The target was a bacterial peptidyl-prolyl cis-trans isomerase, an enzyme that speeds rotation about the peptide bond preceding proline. Its site comprised a hydrophobic pocket and an adjoining surface of strands and loops.

Target sequence: MSVATKGSTVKVHYTGKLKDGTVFDSSENREPLQFTVGDGNMIKGFDTAVSGMEVGQDKSITIPCAEAYGDKRDDMMIDVPVEQVPADIKPEVGMDLSIQNQQGQPVPVKVVHVDEQKITLDANHPLAGEDLVFDIKLVEVG

Starting minibinder, 94 residues: GSEEVEKAFEEFLRRLFGNEEEFEKLMEKLKRMPKYYEEMLEIYVETSQEMFEKRDELNPDQFFIVFVYYFMKRYKKKFGVSFALMMYFPLYYQ

All structures and outcomes were computed, with predicted complexes judged at their interface, and none was measured. Mutations always refer to the binder, and each variant was made from the best design to that point, the working design.

## Variant 1

In F79Y+A84L, F79 had rested against target R30, and A84, in helix 5, against target D96. Predicted binding improved, and both mutations were kept. Y79 made no lasting contact, while L84 also reached target P108 and P126. The longer side chain may have filled a nonpolar gap, though its effect was not isolated.

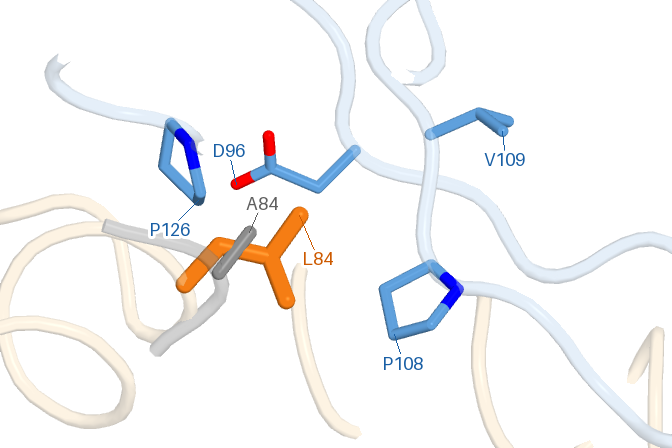
A84L beside target D96, P108 and P126, with the old side chain gray, the new one orange and target residues blue. In every panel, a dashed line is a polar contact in that particular model; the description keeps to bonds found in a majority of the models.

## Variant 2

Y69H+S82R replaced a helix 4 tyrosine lying against target I89, M95 and L97, and a loop serine hydrogen-bonded to target D96. With these in place, modelled binding was much weaker than for the working design. No reliable complex emerged. Histidine may have covered the hydrophobic patch poorly, or arginine may have been too large.

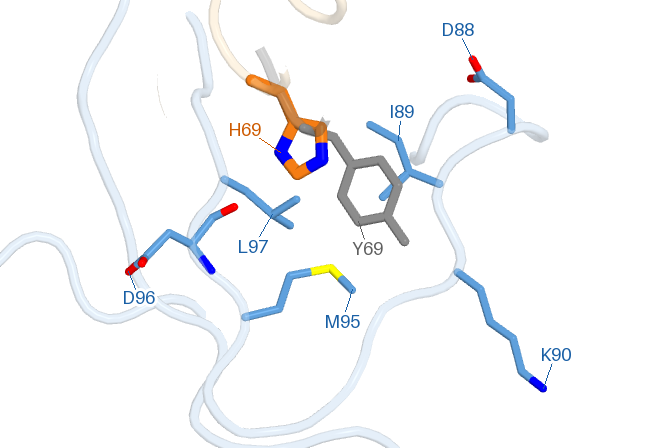
Y69H near target I89, M95 and L97.

## Variant 3

Before K54R+P90L, K54 formed a salt bridge with target D88, and loop residue P90 only grazed target Y69. The pair presumably made a far inferior binder. It could not be placed with confidence. Since arginine kept the charge, losing proline's backbone constraint seemed the likelier cause.

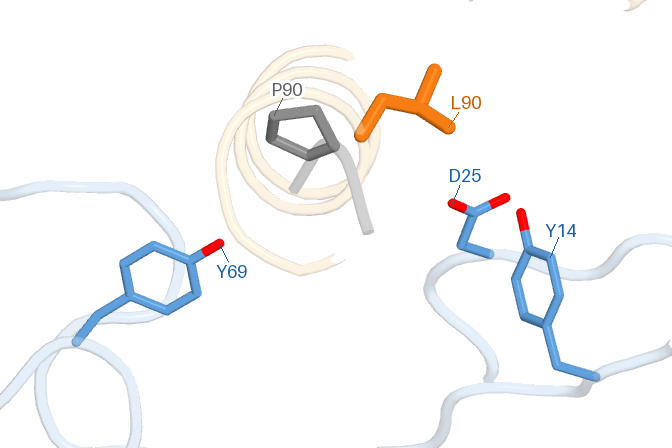
P90L near target Y14, D25 and Y69, with the variant laid onto the earlier design's pose.

## Variant 4

M33A+S82R changed M33, then without a stable contact, and S82, the hydrogen-bond partner of target D96. In silico, it looked like a major downgrade. The pose was again uncertain. S82R was shared with variant 2, suggesting that its bulk outweighed any attraction to the aspartate.

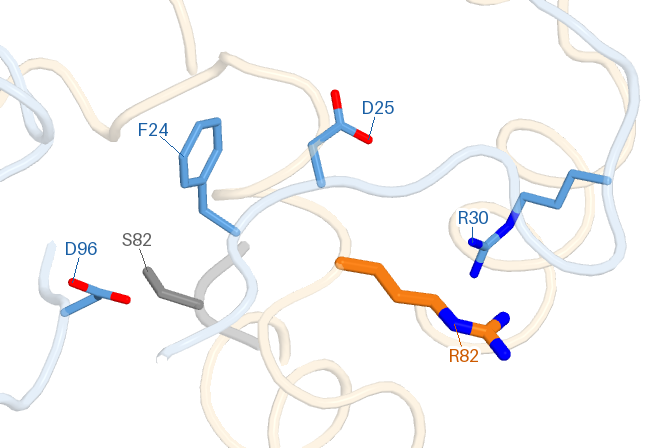
S82R near target F24, D25 and D96, with the variant laid onto the earlier design's pose.

## Variant 5

In P34N+Y93N, P34 had no consistent contact, and Y93 shared a backbone hydrogen bond with target N41. Predicted binding was preserved, and the working design stayed. N93 kept that bond and added bonds to the backbone of target G40 and M42, which perhaps only replaced bonds to water.

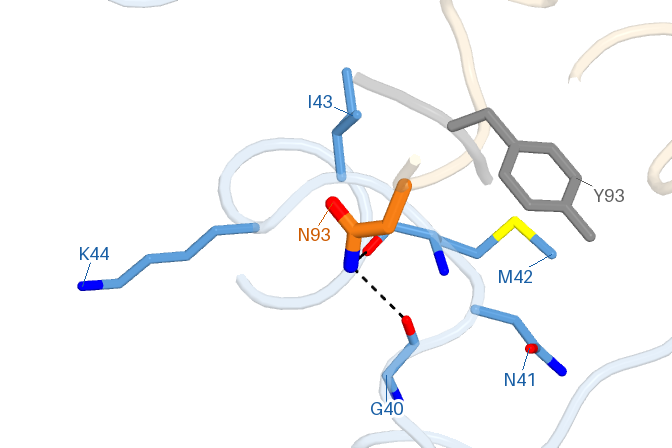
Y93N beside target G40, N41 and M42, with the old binder laid onto the new pose.

## Variant 6

D61P+Y92D removed a hydrogen bond from D61 to target Q100 and a loop tyrosine touching target L33 and M42. Computed binding improved, and both were carried forward. P61 just brushed Q100, while D92 stayed against M42 and formed a backbone hydrogen bond with target N41. The loop seemed to resettle, as binder F89 took over from L91 against target Y14 and F46.

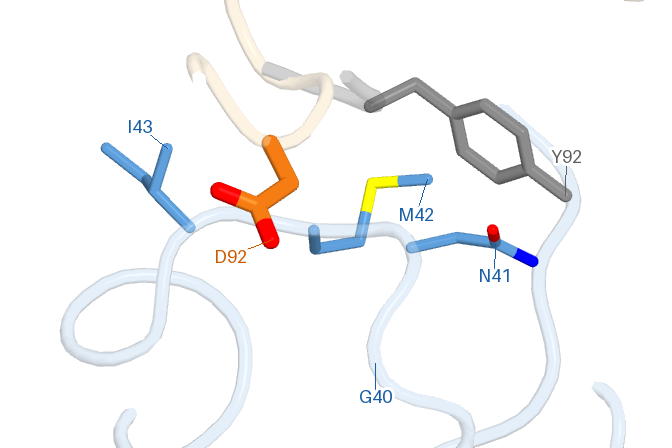
Y92D beside target N41, M42 and I43, with the old binder laid onto the new pose.

## Variant 7

Before M86S+F89A, M86 touched target D25, and F89 sat in the pocket among target Y14, F24, I43, F46, L132 and F134. With both shortened, predicted binding was stronger, and this became the working design. S86 remained beside D25, and A89 touched target F24 and Y69, hydrogen-bonding to the latter through its backbone. Binder P90 gained contact with target F134, so removing the ring probably let proline settle into the pocket.

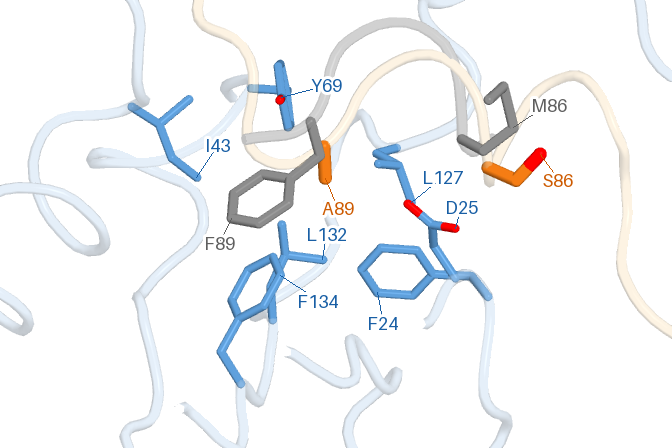
F89A and M86S near target F24, D25, Y69 and F134.

## Variant 8

S82E+P90I altered the serine bonded to target D96 and the proline now nestled among target Y14, L33, M42, F46 and F134, with a backbone bond to I43. The result was presumably a far inferior binder. E82 put negative charge beside D96, and I90 held no lasting contact. Repulsion and loss of the pocket could both have contributed.

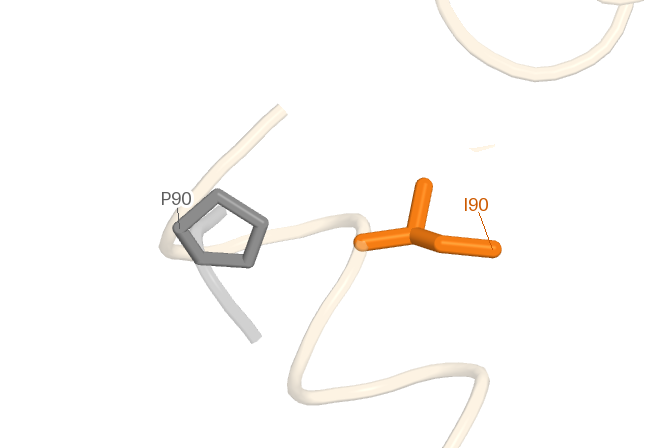
P90I, with the old binder laid onto the new pose and no target residue close enough to draw.

## Variant 9

In L16V+Q94I, helix 1 residue L16 had skimmed target P106 and P108, and terminal Q94 had skimmed target Y69. Computationally, it looked like a large downgrade. V16 remained peripheral and I94 met target I43, while binder K29, K35 and Y36 lost hydrogen bonds. The mutated residues' own contacts did not explain the drop.

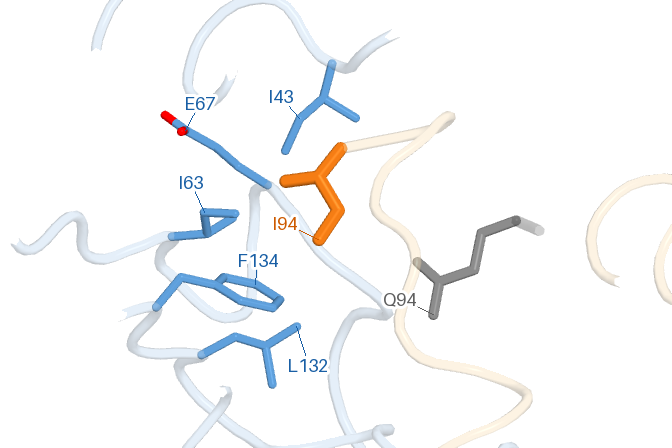
Q94I near target I43, L132 and F134, with the old binder laid onto the new pose.

## Variant 10

M33Q+L85S replaced loop residue M33, against target S27 and E31, and L85, against target F24, P126 and L127. Modelled binding was enhanced, and both mutations were adopted. Q33 hydrogen-bonded to the E31 backbone, while S85 still touched F24 and L127. Binder F83 gained a backbone bond to target D96. Glutamine plausibly suited the polar rim, and serine may have let helix 5 sit closer.

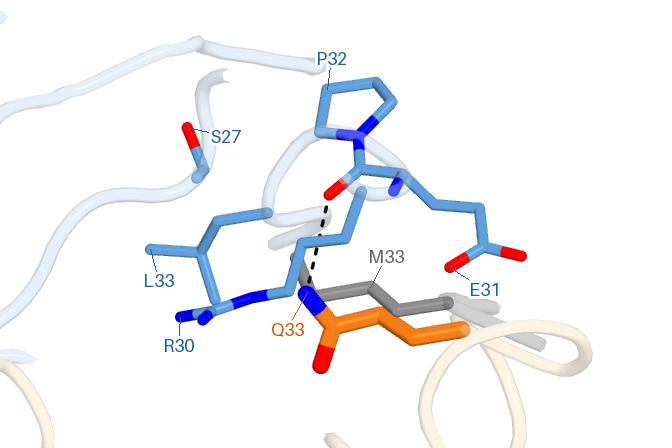
M33Q beside target S27, R30 and E31.

## Variant 11

Before Y36F+D92E, Y36 leaned on target R30 with a backbone bond to E31, and D92 touched target M42 and I43 with a backbone bond to N41. Predicted binding held, and neither was kept. Both new residues reproduced those contacts, which apparently needed neither the hydroxyl nor the shorter acid.

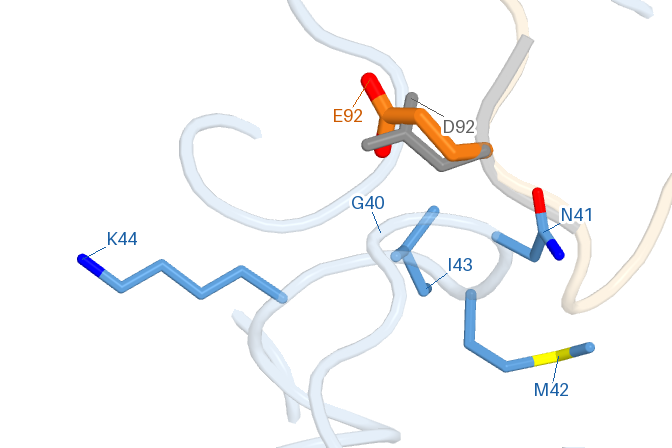
D92E beside target N41, M42 and I43.

## Variant 12

R32I+P61V changed R32, which lay along target Q34, and P61, which touched target Q100. With these in place, computed binding was weaker. V61 kept its contact, but I32 shifted to target L33, which binder K29 no longer touched. A branched hydrophobic residue may have suited this rim less well than flexible arginine.

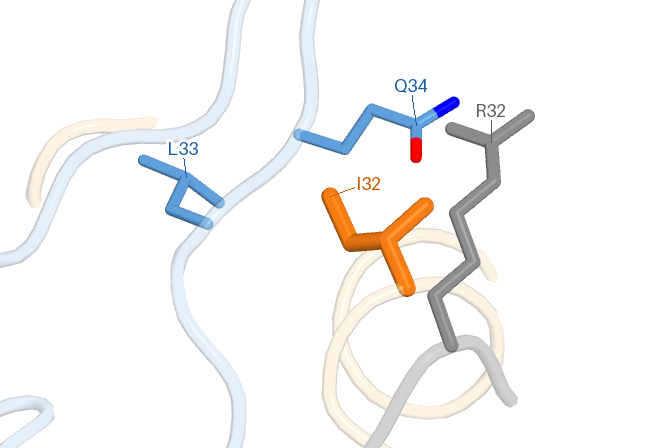
R32I beside target L33 and Q34.

## Variant 13

In Y69V+P90W, binder Y69 had covered target I89, M95 and L97 and hydrogen-bonded to the K90 backbone, while P90 filled the pocket. The binder was presumably much inferior to the working design. V69 reached only I89. W90 hydrogen-bonded to target Y14 and touched L33, but lost the other pocket contacts. Valine was probably too short, and tryptophan a poor fit.

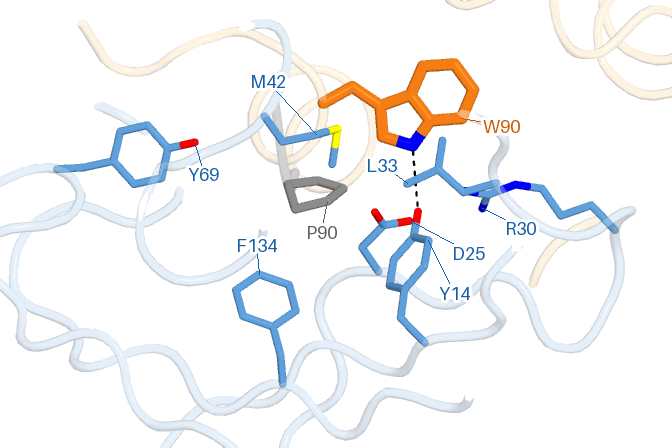
P90W near target Y14, L33, M42 and F134.

## Variant 14

Y36N+D92S revisited Y36, beside target R30 and E31, and D92, beside target N41, M42 and I43. In silico it looked like a wash, so the working design stood. N36 still touched R30. S92 kept the backbone bond to N41 and added bonds to the target's G40 and N41 backbone. Neither the ring nor the charge appeared essential.

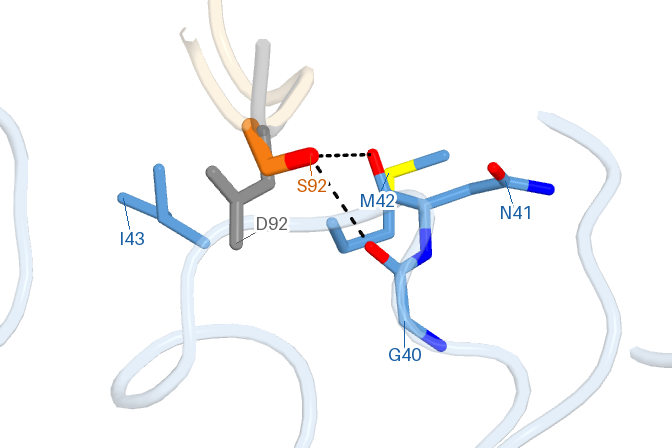
D92S beside target G40, N41 and M42.

## Variant 15

Before Y70F+S85A, Y70 hydrogen-bonded to target D88, and S85 touched target F24 and L127. Predicted binding was preserved, and neither mutation was adopted. F70 scarcely met D88, and A85 retained only L127. Both hydroxyls seemed dispensable, although new contacts by binder K54 and V66 may have compensated.

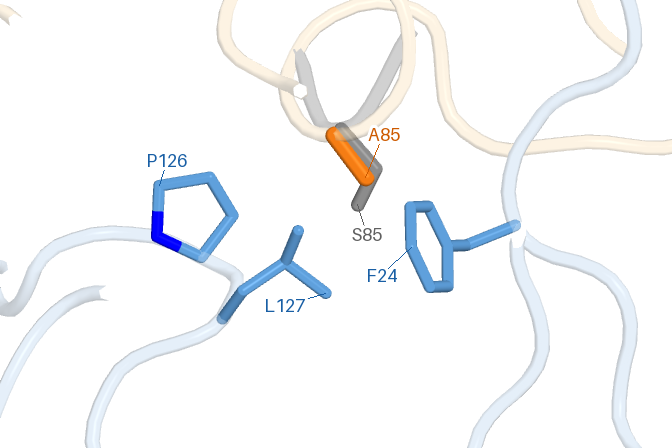
S85A near target F24, P126 and L127.

## Variant 16

Y88F+P90Y changed Y88, which rested on target H125 and P126 with a backbone bond to target Y69, and the pocket-filling P90. Modelled binding worsened sharply. F88 kept H125 and P126 but lost the bond, while Y90 merely grazed target D25 and R30. The vacated pocket was the likelier cause.

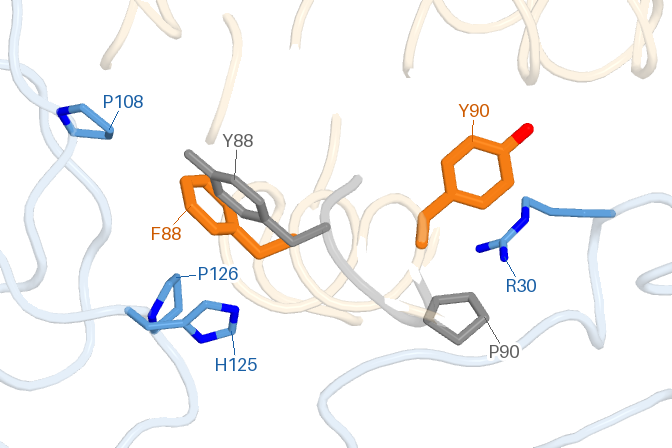
P90Y and Y88F with target R30, H125 and P126, the old binder laid onto the new pose.

## Variant 17

In P34A+Y69E, P34 had touched target E31, and binder Y69 had spanned target I89, M95 and L97 while bonding to K90. With this pair, predicted binding was weaker. A34 made a backbone bond to E31, but E69 lost M95 and K90. Like histidine and valine, glutamate probably covered the hydrophobic patch less well than tyrosine.

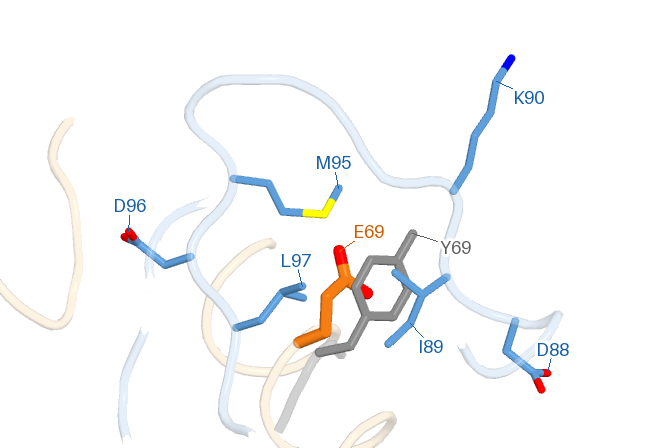
Y69E near target I89, K90, M95 and L97.

## Variant 18

S86Y+A89I enlarged S86, hydrogen-bonded to target D25 and the F24 backbone, and A89, which touched target F24. The binder was presumably far inferior. Y86 lost both bonds and lay against target D25 and R30, while I89 reached target Y14, F24, D25 and F134. Despite the added contacts, bulk likely crowded the pocket entrance, consistent with variant 7.

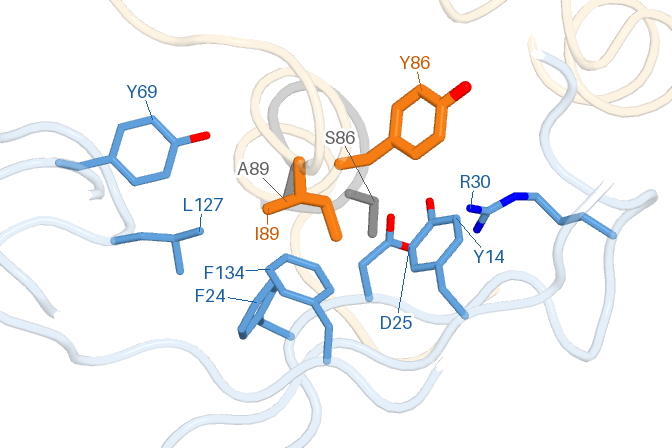
A89I and S86Y near target Y14, F24, D25 and R30.

## Variant 19

Q33F+F83Y replaced Q33, hydrogen-bonded to the target's E31 backbone, and F83, whose backbone bonded to target D96. Computationally, it looked like a downgrade. Y83 kept its bond, whereas F33 left E31 for target Y14 and L33. Losing the polar link may have cost more than the ring gained.

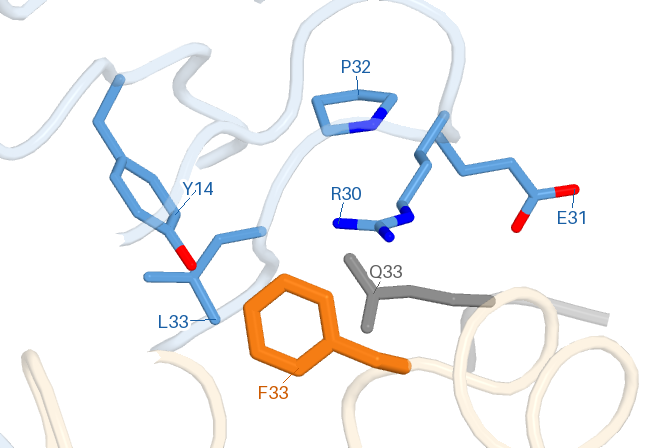
Q33F near target Y14, E31 and L33.

## Final design

Variant 10 was the best overall, carrying M33Q+D61P+F79Y+A84L+L85S+M86S+F89A+Y92D. Its predicted binding was far better than the starting design's, with a confidently modelled interface.

Final sequence: GSEEVEKAFEEFLRRLFGNEEEFEKLMEKLKRQPKYYEEMLEIYVETSQEMFEKRDELNPPQFFIVFVYYFMKRYKKKYGVSFLSSMYAPLDYQ

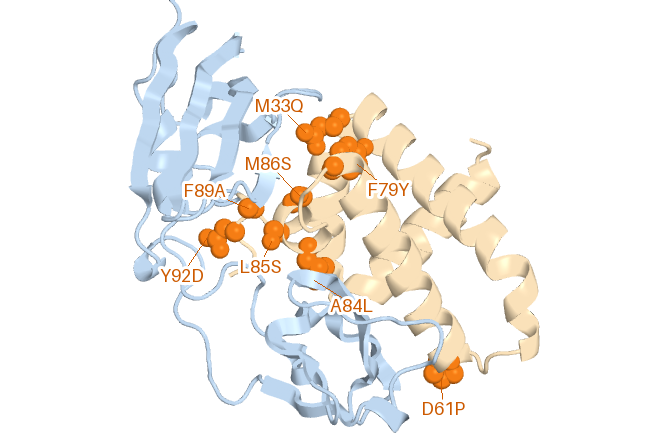
The final complex, with the target pale blue, the binder pale orange and side chains differing from the start as orange spheres.

Because mutations came in pairs, single-position preferences remained inferences. The predictions favored proline at binder position 90, in the pocket of target Y14, M42, F46 and F134, with small residues at 86 and 89. They favored binder Y69 over target I89, M95 and L97, S82 against target D96, leucine at 84 toward target P108 and P126, and a small residue at 85. Along target E31 to Q34, polar Q33 and R32 were preferred. Binder positions 36, 70 and 92 tolerated the changes tried on the final design. The predictions argued against replacing binder P90 or Y69, putting a long charged side chain at 82, or adding bulk at the pocket entrance.